A tyrosine sits in the middle of this binding site, on a helix that runs beside a β-strand, with a glutamate-rich loop nearby. The target is the UPF0102 protein BR63_06075 from Bacillota, and the binder is an antibody Fv.

Target sequence: MDRKRMGQVAEEAAVHYLKHQGYQILERNYRSPLGEIDIIAEDRNTLVFIEVRSRQGTRFGLPQETVNWAKQQKVKRIATHYLKTKNAWKKACRFDVVGILFNEEGEVKSLELIRDAF

Starting design: VH: EVQLVQSGAEVKKPGASVKVSCKASGYTFTDYYMHWVRQAPGQGLEWIGGINLKRGRTKYRQKFQGRVTMTADTSTSTVYMELSSLRSEDTAVYYCARTKPPSAPYLVGRALDVWGQGTLVTVSS VL: DVQVTQSPSSLSASVGDRVTITCRSSQSTGKTIRFVTISWYLHKPGKAPQLLIYEDTNRASGVPDRFSGSGSGTDFTLTISSLQPEDFATYYCMQSFDGSLTFGQGTKVEIK

Here is the predicted structure of the unmutated complex.
């Protein structure tokens, strides 16, 4: 499975499960001069900025993926830009991560939502 | 019409082996996974294992690891399950069942949409 | 491994009753939530199991609309809105994860 298609399926998986969790999807692939945020949603009264991560394979020993510090800071800056643009600076904010694992056949093996991940 | 037709009932002695066949028709055989599920008298449904027909990759429930072998013959669209070292507790109806394709590629988990008619295996001393 | 717990183990009901069966799957606690779809099956003695509901809520082909599935996260429900004579059977929920299948222990629906 190529990386572009894997990313597309992973985003669709994330959107599907966020909606099942009661999130309202506001933006997908929000772009700014500083970069992109994969999904922006609302969970009750909290504005949630969501990074979607995916991996493929069943090989033992793959490192547990985390959003590194630099990426976390970049996402926070993009979120600040969004808040200013939408005049939403007073809303509570949160950063979530959705991790999707694909098997060797390119099928979704698992999906995990990590709330308040950074 | 999608069908899974299994081989007939078997009577075996403890310590023997049994090989049950499951012939598929009406669909593209290698596009689906095949699973084996059994029900012993008075018990619920118990998964035994499955085979990815495109890759030949198998996965067995730990309880059966070392006693079960699943194989396939793509030229006849037939899956086989062999269970060795039979005990009286292996008396059950054995079903083959195929996975339903997910309605979207991002969904986790698959259902068993088509089942064979079942094969009674009786293990008696 | 995923654990799947079904409730109740048996029930007695009359034709026309509303019947509810629940299925709970194991998950991580805290901030991490895992999602796996559930499916529901009907099984009568001497017959093969029959798929009723797949992907939590979708009725399989030919399944009457009195059968409905619902649930979110780890808690799932099969509802029979008006029980019919042919519905007395054992019902199973099932989840598949990483190529392994896990059935609930079954719920036997008996005539009162």
């Amino acid at each position: 499975m190529d990386r572009k298609r894997m990313g597309q399926v992973a985003e669709e998986a994330a959107v599907h499960y966020l909606k099942h969790q009661g999130y309202q999807i506001l933006e997908r692939n929000y772009r700014s001069p500083l970069g992109e945020i994969d999904i922006i949603a609302e969970d009750r009264n909290t504005l949630v900025f969501i990074e979607v991560r995916s991996r493929q394979g069943t090989r033992f020993g793959l490192p547990q993926e985390t959003v590194n510090w630099a990426k976390q800071q970049k996402v926070k800056r993009i979120a600040t830009h969004y808040l200013k643009t939408k005049n939403a600076w007073k809303k509570a904010c949160r950063f979530d991560v959705v991790g999707i694992l694909f098997n060797e056949e390119g099928e979704v093996k698992s999906l995990e939502l990590i709330r308040d991940a950074f | 019409e999608v069908q899974l037709v299994q081989s007939g009932a078997e009577v075996k002695k403890p310590g023997a082996s049994v090989k049950v066949s499951c012939k598929a028709s009406g669909y593209t055989f290698t596009d689906y996974y095949m699973h084996w599920v059994r029900q012993a008298p008075g018990q619920g449904l118990e998964w035994i294992g499955g085979i990815n027909l495109k890759r030949g990759r198998t996965k067995y429930r730990q309880k059966f690891q070392g006693r079960v072998t699943m194989t396939a013959d793509t030229s006849t669209s037939t899956v086989y399950m062999e269970l060795s070292s039979l005990r009286s507790e292996d008396t059950a109806v054995y079903y083959c069942a195929r996975t339903k394709p997910p309605s979207a590629p991002y969904l986790v988990g698959r259902a068993l949409d088509v089942w064979g008619q079942g094969t009674l295996v009786t293990v008696s001393s | 491994d995923v654990q799947v717990t079904q409730s109740p183990s048996s029930l007695s009901a009359s034709v026309g009753d509303r019947v509810t069966i629940t299925c709970r799957s194991s998950q991580s606690t805290g901030k991490t939530i895992r999602f796996v779809t559930i499916s529901w099956y009907l099984h009568k003695p001497g017959k093969a199991p029959q798929l009723l509901i797949y992907e939590d809520t979708n009725r399989a082909s030919g399944v009457p609309d009195r059968f409905s599935g619902s649930g979110s996260g780890t808690d799932f429900t099969l509802t029979i809105s008006s029980l019919q004579p042919e519905d007395f059977a054992t019902y199973y929920c099932m989840q598949s994860f990483d190529g392994s299948l896990t059935f609930g222990q079954g719920t036997k629906v008996e005539i009162k």

All structures and binding effects here come from computation, and none is measured. Antibody residues are marked HC (heavy chain) or LC (light chain), and unmarked residues belong to the target. Numbering runs sequentially along each chain.

In the starting design, CDR-H3 lies against the helix and hydrogen bonds to that tyrosine, Tyr17. CDR-L1 makes backbone hydrogen bonds with Leu111, Leu113 and Arg115, while HC arginines meet Glu104, Glu105 and Glu107. Each candidate is compared with the reference, meaning the best design so far.

The first candidate combines HC Y106K and LC T37S. HC Tyr106 rests on Glu12, Ala13 and His16 of the helix, while LC Thr37 only grazes Tyr17. The pair scores far below the reference, and no reliable complex emerges. Lysine might seem to suit Glu12, but it probably cannot replace a broad ring lying over the small Ala13.

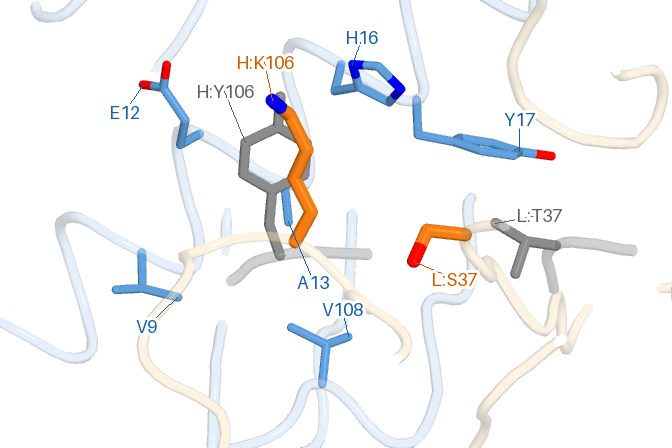
HC Y106K and LC T37S near Glu12, Ala13, His16 and Tyr17, with old side chains gray, new ones orange and target residues blue. Here and below, any dashes link polar atoms that lie close in one sampled model; a bond that most other predictions lack is treated as absent in the text.

Next come HC R55T, LC T32V and LC D98I. HC Arg55 forms a salt bridge with Glu105 and a hydrogen bond to the Glu104 backbone, LC Thr32 touches Glu112, and LC Asp98 pairs with Lys109. Computed binding goes up, and this candidate becomes the reference. LC Val32 reaches Ile114 as well as Glu112, LC Ile98 lies against Glu107 and Lys109, and HC Thr55 hardly meets Glu105. Elsewhere, LC Ile33 gains contact with Leu113, and the framework residue LC Ser72 bonds to the His20 backbone. Better packing along the strand may outweigh the lost salt bridges.

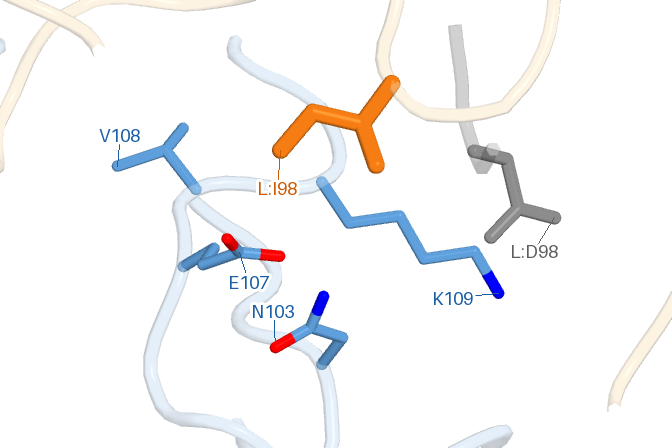
LC D98I beside Glu107 and Lys109.

LC T37L and LC I98W enlarge two side chains, the threonine at the edge of Tyr17 and the isoleucine on Glu107 and Lys109. Together they are predicted to be strongly deleterious. LC Leu37 still only brushes Tyr17, while LC Trp98 settles on another patch, Thr58, Phe60 and Leu101, and LC Ser72 loses His20. Making room for the indole may pull the light chain out of position.

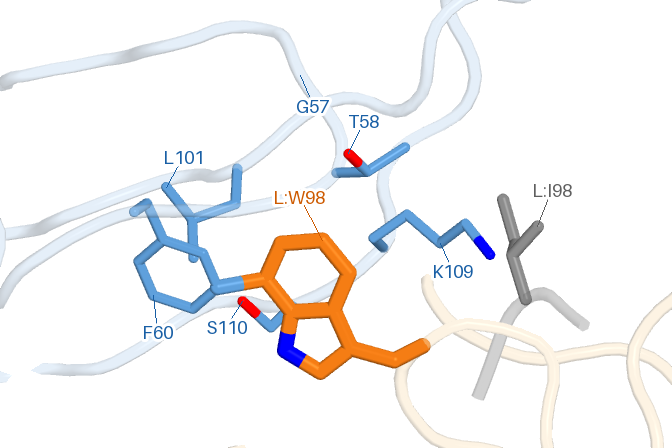
LC I98W with Thr58, Phe60, Leu101 and Lys109, the old binder overlaid on the new pose.

Another candidate carries HC Y33R, HC R110K and LC I98D. In the reference, HC Tyr33 hydrogen bonds to Asn103 and Glu107, HC Arg110 pairs with Glu107, and LC Ile98 touches Glu107 and Lys109. The set is predicted to be neutral and is not kept. HC Arg33 forms salt bridges with Glu105 and Glu107, HC Lys110 holds Glu107, and LC Asp98 engages Lys109 through both charge and backbone. Exposed ion pairs often gain little over contact with water, which may explain the tie.

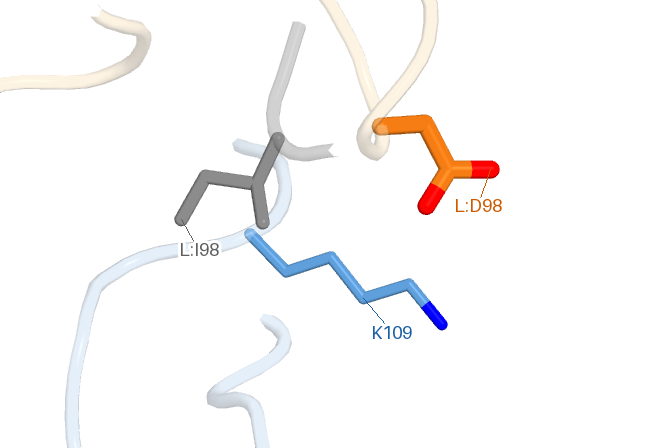
LC I98D next to Lys109, the old binder overlaid on the new pose.

HC Y33H and HC Y106P replace two tyrosines, one bonded to Asn103 and Glu107 and the other lying on the helix. Computed binding goes down sharply, and the antibody cannot be placed with confidence. Proline removes the aromatic surface and constrains the CDR-H3 backbone, a plausible cause, although the histidine may contribute.

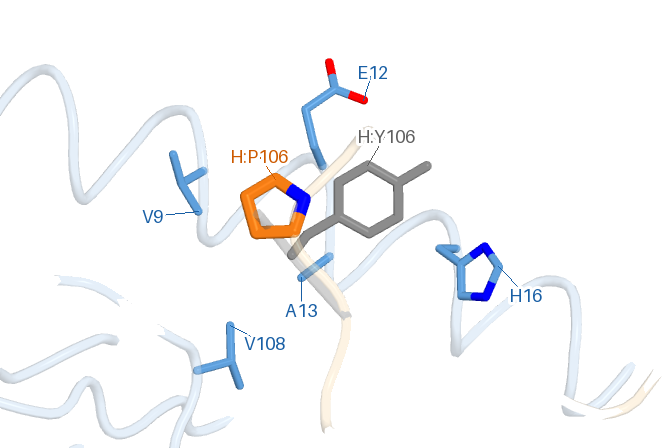
HC Y106P facing Glu12, Ala13 and His16.

Glutamine enters both chains with HC L107Q and LC R34Q. HC Leu107 leans on His16, and LC Arg34 lies along Glu112 in a salt bridge. This candidate is predicted to bind much more weakly, with no dependable structure to inspect. Glutamine offers neither leucine's nonpolar surface nor arginine's charge, so either loss could be responsible.

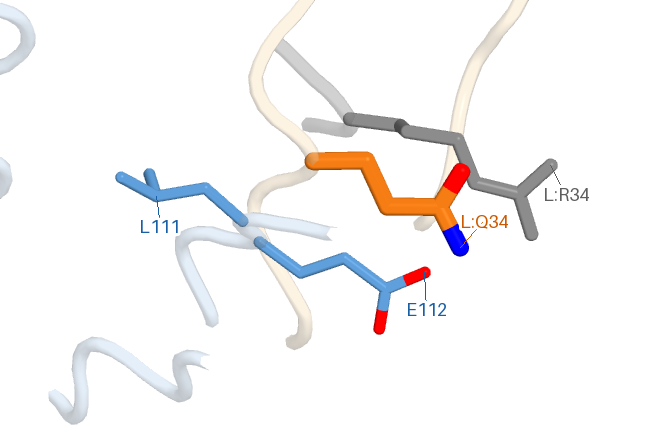
LC R34Q near Leu111 and Glu112, the candidate superposed on the reference pose.

HC P105L, HC Y106H and LC I33L arrive together. HC Pro105 touches Val9, next to HC Tyr106 on the helix, and LC Ile33 contacts Gln21 and Leu113 while pairing with the latter's backbone. The result scores far below the reference, and its binding mode is uncertain. Histidine is smaller than tyrosine, and leucine lacks the β-branching that favors strands, so even these mild-looking swaps may disturb the fit, as may losing the rigid proline.

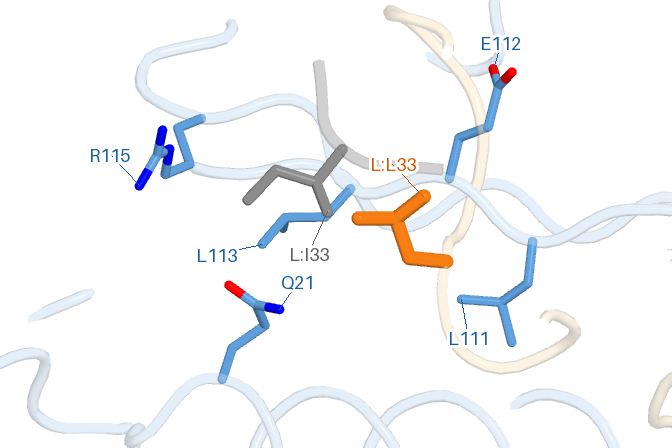
LC I33L near Gln21 and Leu113, the candidate superposed on the reference pose.

With HC Y106Q and LC R34K, the edits fall on the ring covering Glu12, Ala13 and His16 and on the arginine paired with Glu112. The predicted effect is severely deleterious, leaving no trustworthy contacts. Lysine preserves the charge, which casts suspicion on the missing ring, though arginine's reach and shape could matter too.

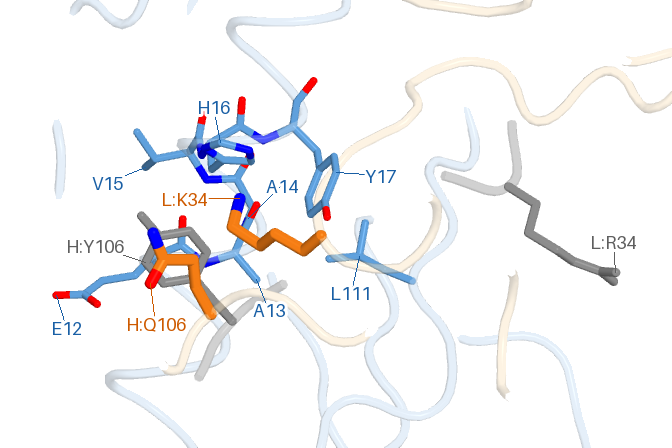
HC Y106Q and LC R34K with Glu12, Ala13, His16 and Leu111, the candidate superposed on the reference pose.

HC Y106M and LC I33F put hydrophobic side chains in place of the tyrosine on the helix and the isoleucine on Gln21 and Leu113. Computed binding falls steeply, and no clear arrangement is found. Hydrophobicity alone seems insufficient: methionine has no flat face, and phenylalanine may crowd the paired backbones.

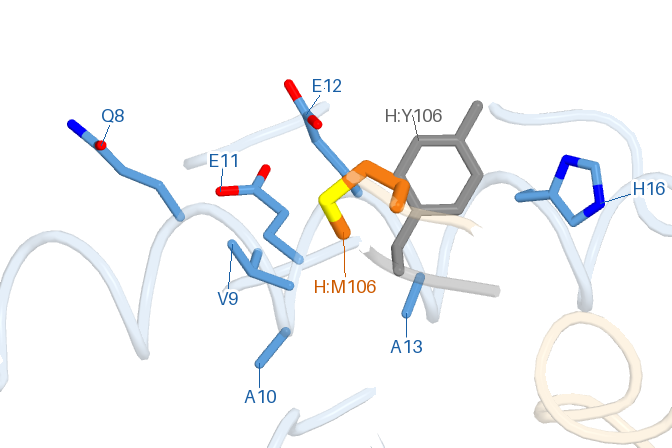
HC Y106M near Glu12, Ala13 and His16, the candidate superposed on the reference pose.

The next candidate has HC R57Q, LC G30K and LC F35W. HC Arg57 pairs with Glu104, and LC Gly30 has no lasting target contact. LC Phe35 nestles among Tyr17, Gln21, Leu111 and Leu113, its backbone bonded to Leu111. The candidate scores far below the reference and yields no convincing complex. Tryptophan may be too large for this groove between helix and strand, but the lost salt bridge or glycine flexibility could also count.

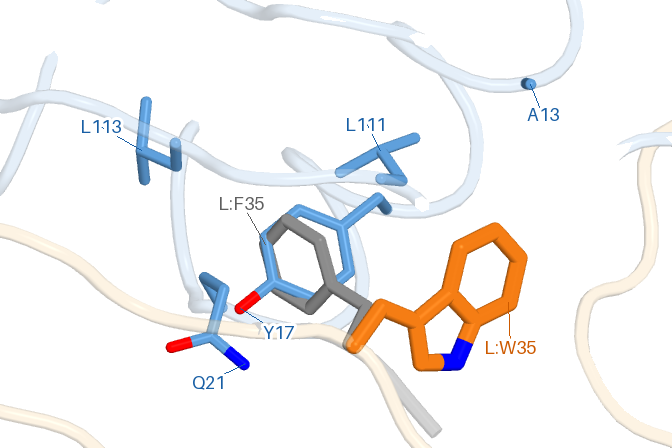
LC F35W among Tyr17, Gln21, Leu111 and Leu113.

LC I33L, LC F35T and LC F97M change the isoleucine on Leu113, the phenylalanine in that groove and a second phenylalanine on Ser110. The antibody is predicted to bind far more weakly, and its placement is unresolved. Threonine would probably leave the groove underfilled, while the other edits may loosen the packing on either side.

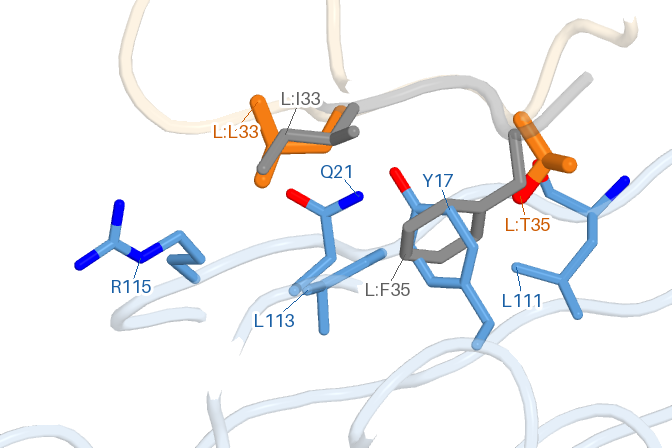
LC I33L and LC F35T with Tyr17, Gln21, Leu111 and Leu113.

In CDR-L3, LC F97W and LC I98D alter neighbors that touch Ser110 and the Glu107–Lys109 stretch, respectively. This candidate scores above the reference and replaces it. LC Trp97 spreads across Ser110, Leu111 and Glu112, and LC Asp98 restores the Lys109 salt bridge along with a backbone hydrogen bond. The wider ring is a likely contributor, since the aspartate also appears in an earlier neutral set, but neither edit is tested alone.

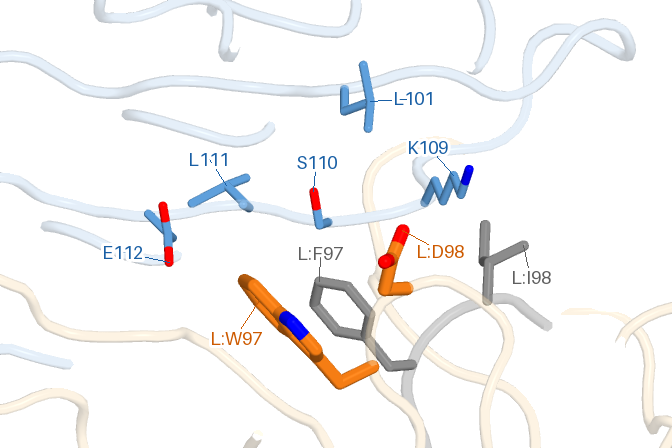
LC F97W and LC I98D along Lys109 to Glu112, the old binder overlaid on the new pose.

HC R57H, HC P105E and LC D98E follow. HC Arg57 now pairs with both Glu104 and Glu105, HC Pro105 skims Arg5, Val9 and Val108, and LC Asp98 holds Lys109. Computed binding drops a long way, with no credible model of the complex. Removing a positive charge and adding a negative one probably suits this acidic site poorly, and losing proline may also reshape CDR-H3.

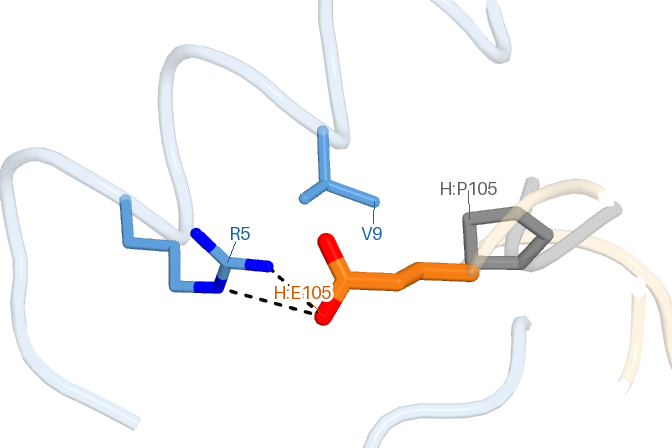
HC P105E near Arg5 and Val9.

A further candidate brings HC Y32H, HC T55R and HC V108L. HC Tyr32 makes no consistent contact, and HC Thr55 scarcely reaches Glu105. HC Val108 sits against the target's Tyr17, Val108 and Ser110, with its backbone bonded to Tyr17. The edits are predicted to be beneficial, and all three are carried forward. HC Leu108 keeps those contacts and extends to Leu111, while HC Arg55 forms salt bridges with Glu104 and Glu105. Fuller packing and matched charge could both help; HC His32 still has no steady partner on the target.

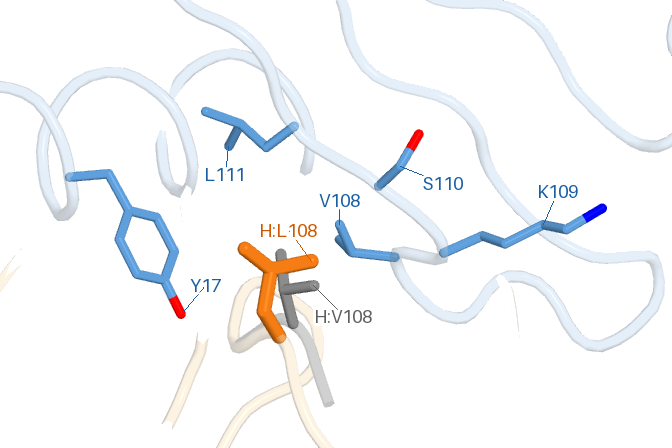
HC V108L against the target's Tyr17, Val108, Ser110 and Leu111.

HC R110Y, LC R34Y and LC W97L exchange the arginines paired with Glu107 and Glu112 and the tryptophan on the strand. The candidate scores far below the reference and docks differently. LC Tyr34 now meets His16, Tyr17 and His20, while HC Tyr110 and LC Leu97 make no stable contact. The lost salt bridges and ring probably help to orient the antibody in the reference.

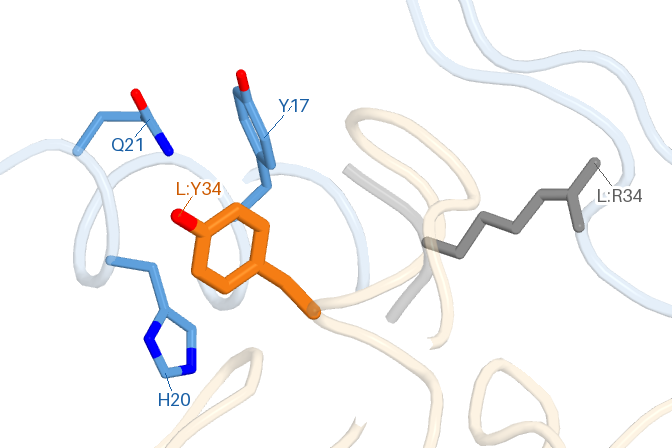
LC R34Y near Tyr17, His20 and Gln21, the old binder overlaid on the new pose.

HC P101K and HC R110K place lysines in CDR-H3, where HC Pro101 has no regular target contact and HC Arg110 pairs with Glu107. Computed binding is essentially unchanged, so the reference stays. Although the pose differs, HC Lys110 retains the salt bridge, and HC Lys101 finds no steady partner. Positive charge may be the main requirement at HC position 110.

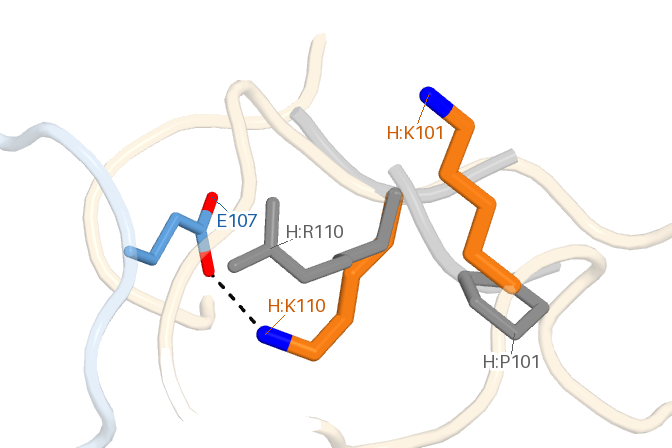
HC P101K and HC R110K with Glu107, the old binder overlaid on the new pose.

The best design overall is therefore the candidate that adds HC Y32H, HC T55R and HC V108L. It scores far above the start, and its interface is predicted with confidence. Because HC Arg55 and LC Asp98 have returned, its net edits are HC Y32H, HC V108L, LC T32V and LC F97W.

Final design: VH: EVQLVQSGAEVKKPGASVKVSCKASGYTFTDHYMHWVRQAPGQGLEWIGGINLKRGRTKYRQKFQGRVTMTADTSTSTVYMELSSLRSEDTAVYYCARTKPPSAPYLLGRALDVWGQGTLVTVSS VL: DVQVTQSPSSLSASVGDRVTITCRSSQSTGKVIRFVTISWYLHKPGKAPQLLIYEDTNRASGVPDRFSGSGSGTDFTLTISSLQPEDFATYYCMQSWDGSLTFGQGTKVEIK

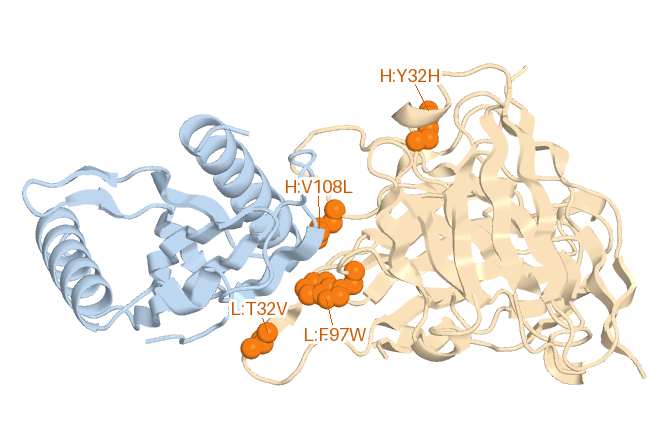
The final complex, with the target pale blue, the binder pale orange and side chains that differ from the start as orange spheres.

The predictions favor a binder that pairs its backbone with the target's strand and covers the adjoining surface with closely fitting nonpolar side chains, though grouped edits leave each position's share uncertain. That means β-branched LC Val32 and LC Ile33 along the strand, LC Phe35 in the groove, a broad ring at LC position 97, and HC Leu108 between Tyr17 and Leu111. On the helix, they favor keeping HC Pro105, HC Leu107 and especially HC Tyr106, since every candidate lacking that tyrosine scores far lower.

Around this core, the predictions favor complementary charges: HC Arg55 and HC Arg57 for Glu104 and Glu105, arginine or lysine at HC position 110 for Glu107, and LC Arg34 for Glu112. Aspartate at LC position 98 suits Lys109, although isoleucine is tolerated. The changes to avoid are those seen in the low-scoring candidates: replacing the helix contacts, resizing LC Phe35, placing a bulky ring at LC position 98, and stripping several positive charges from, or adding negative charge to, the loops that face the glutamates.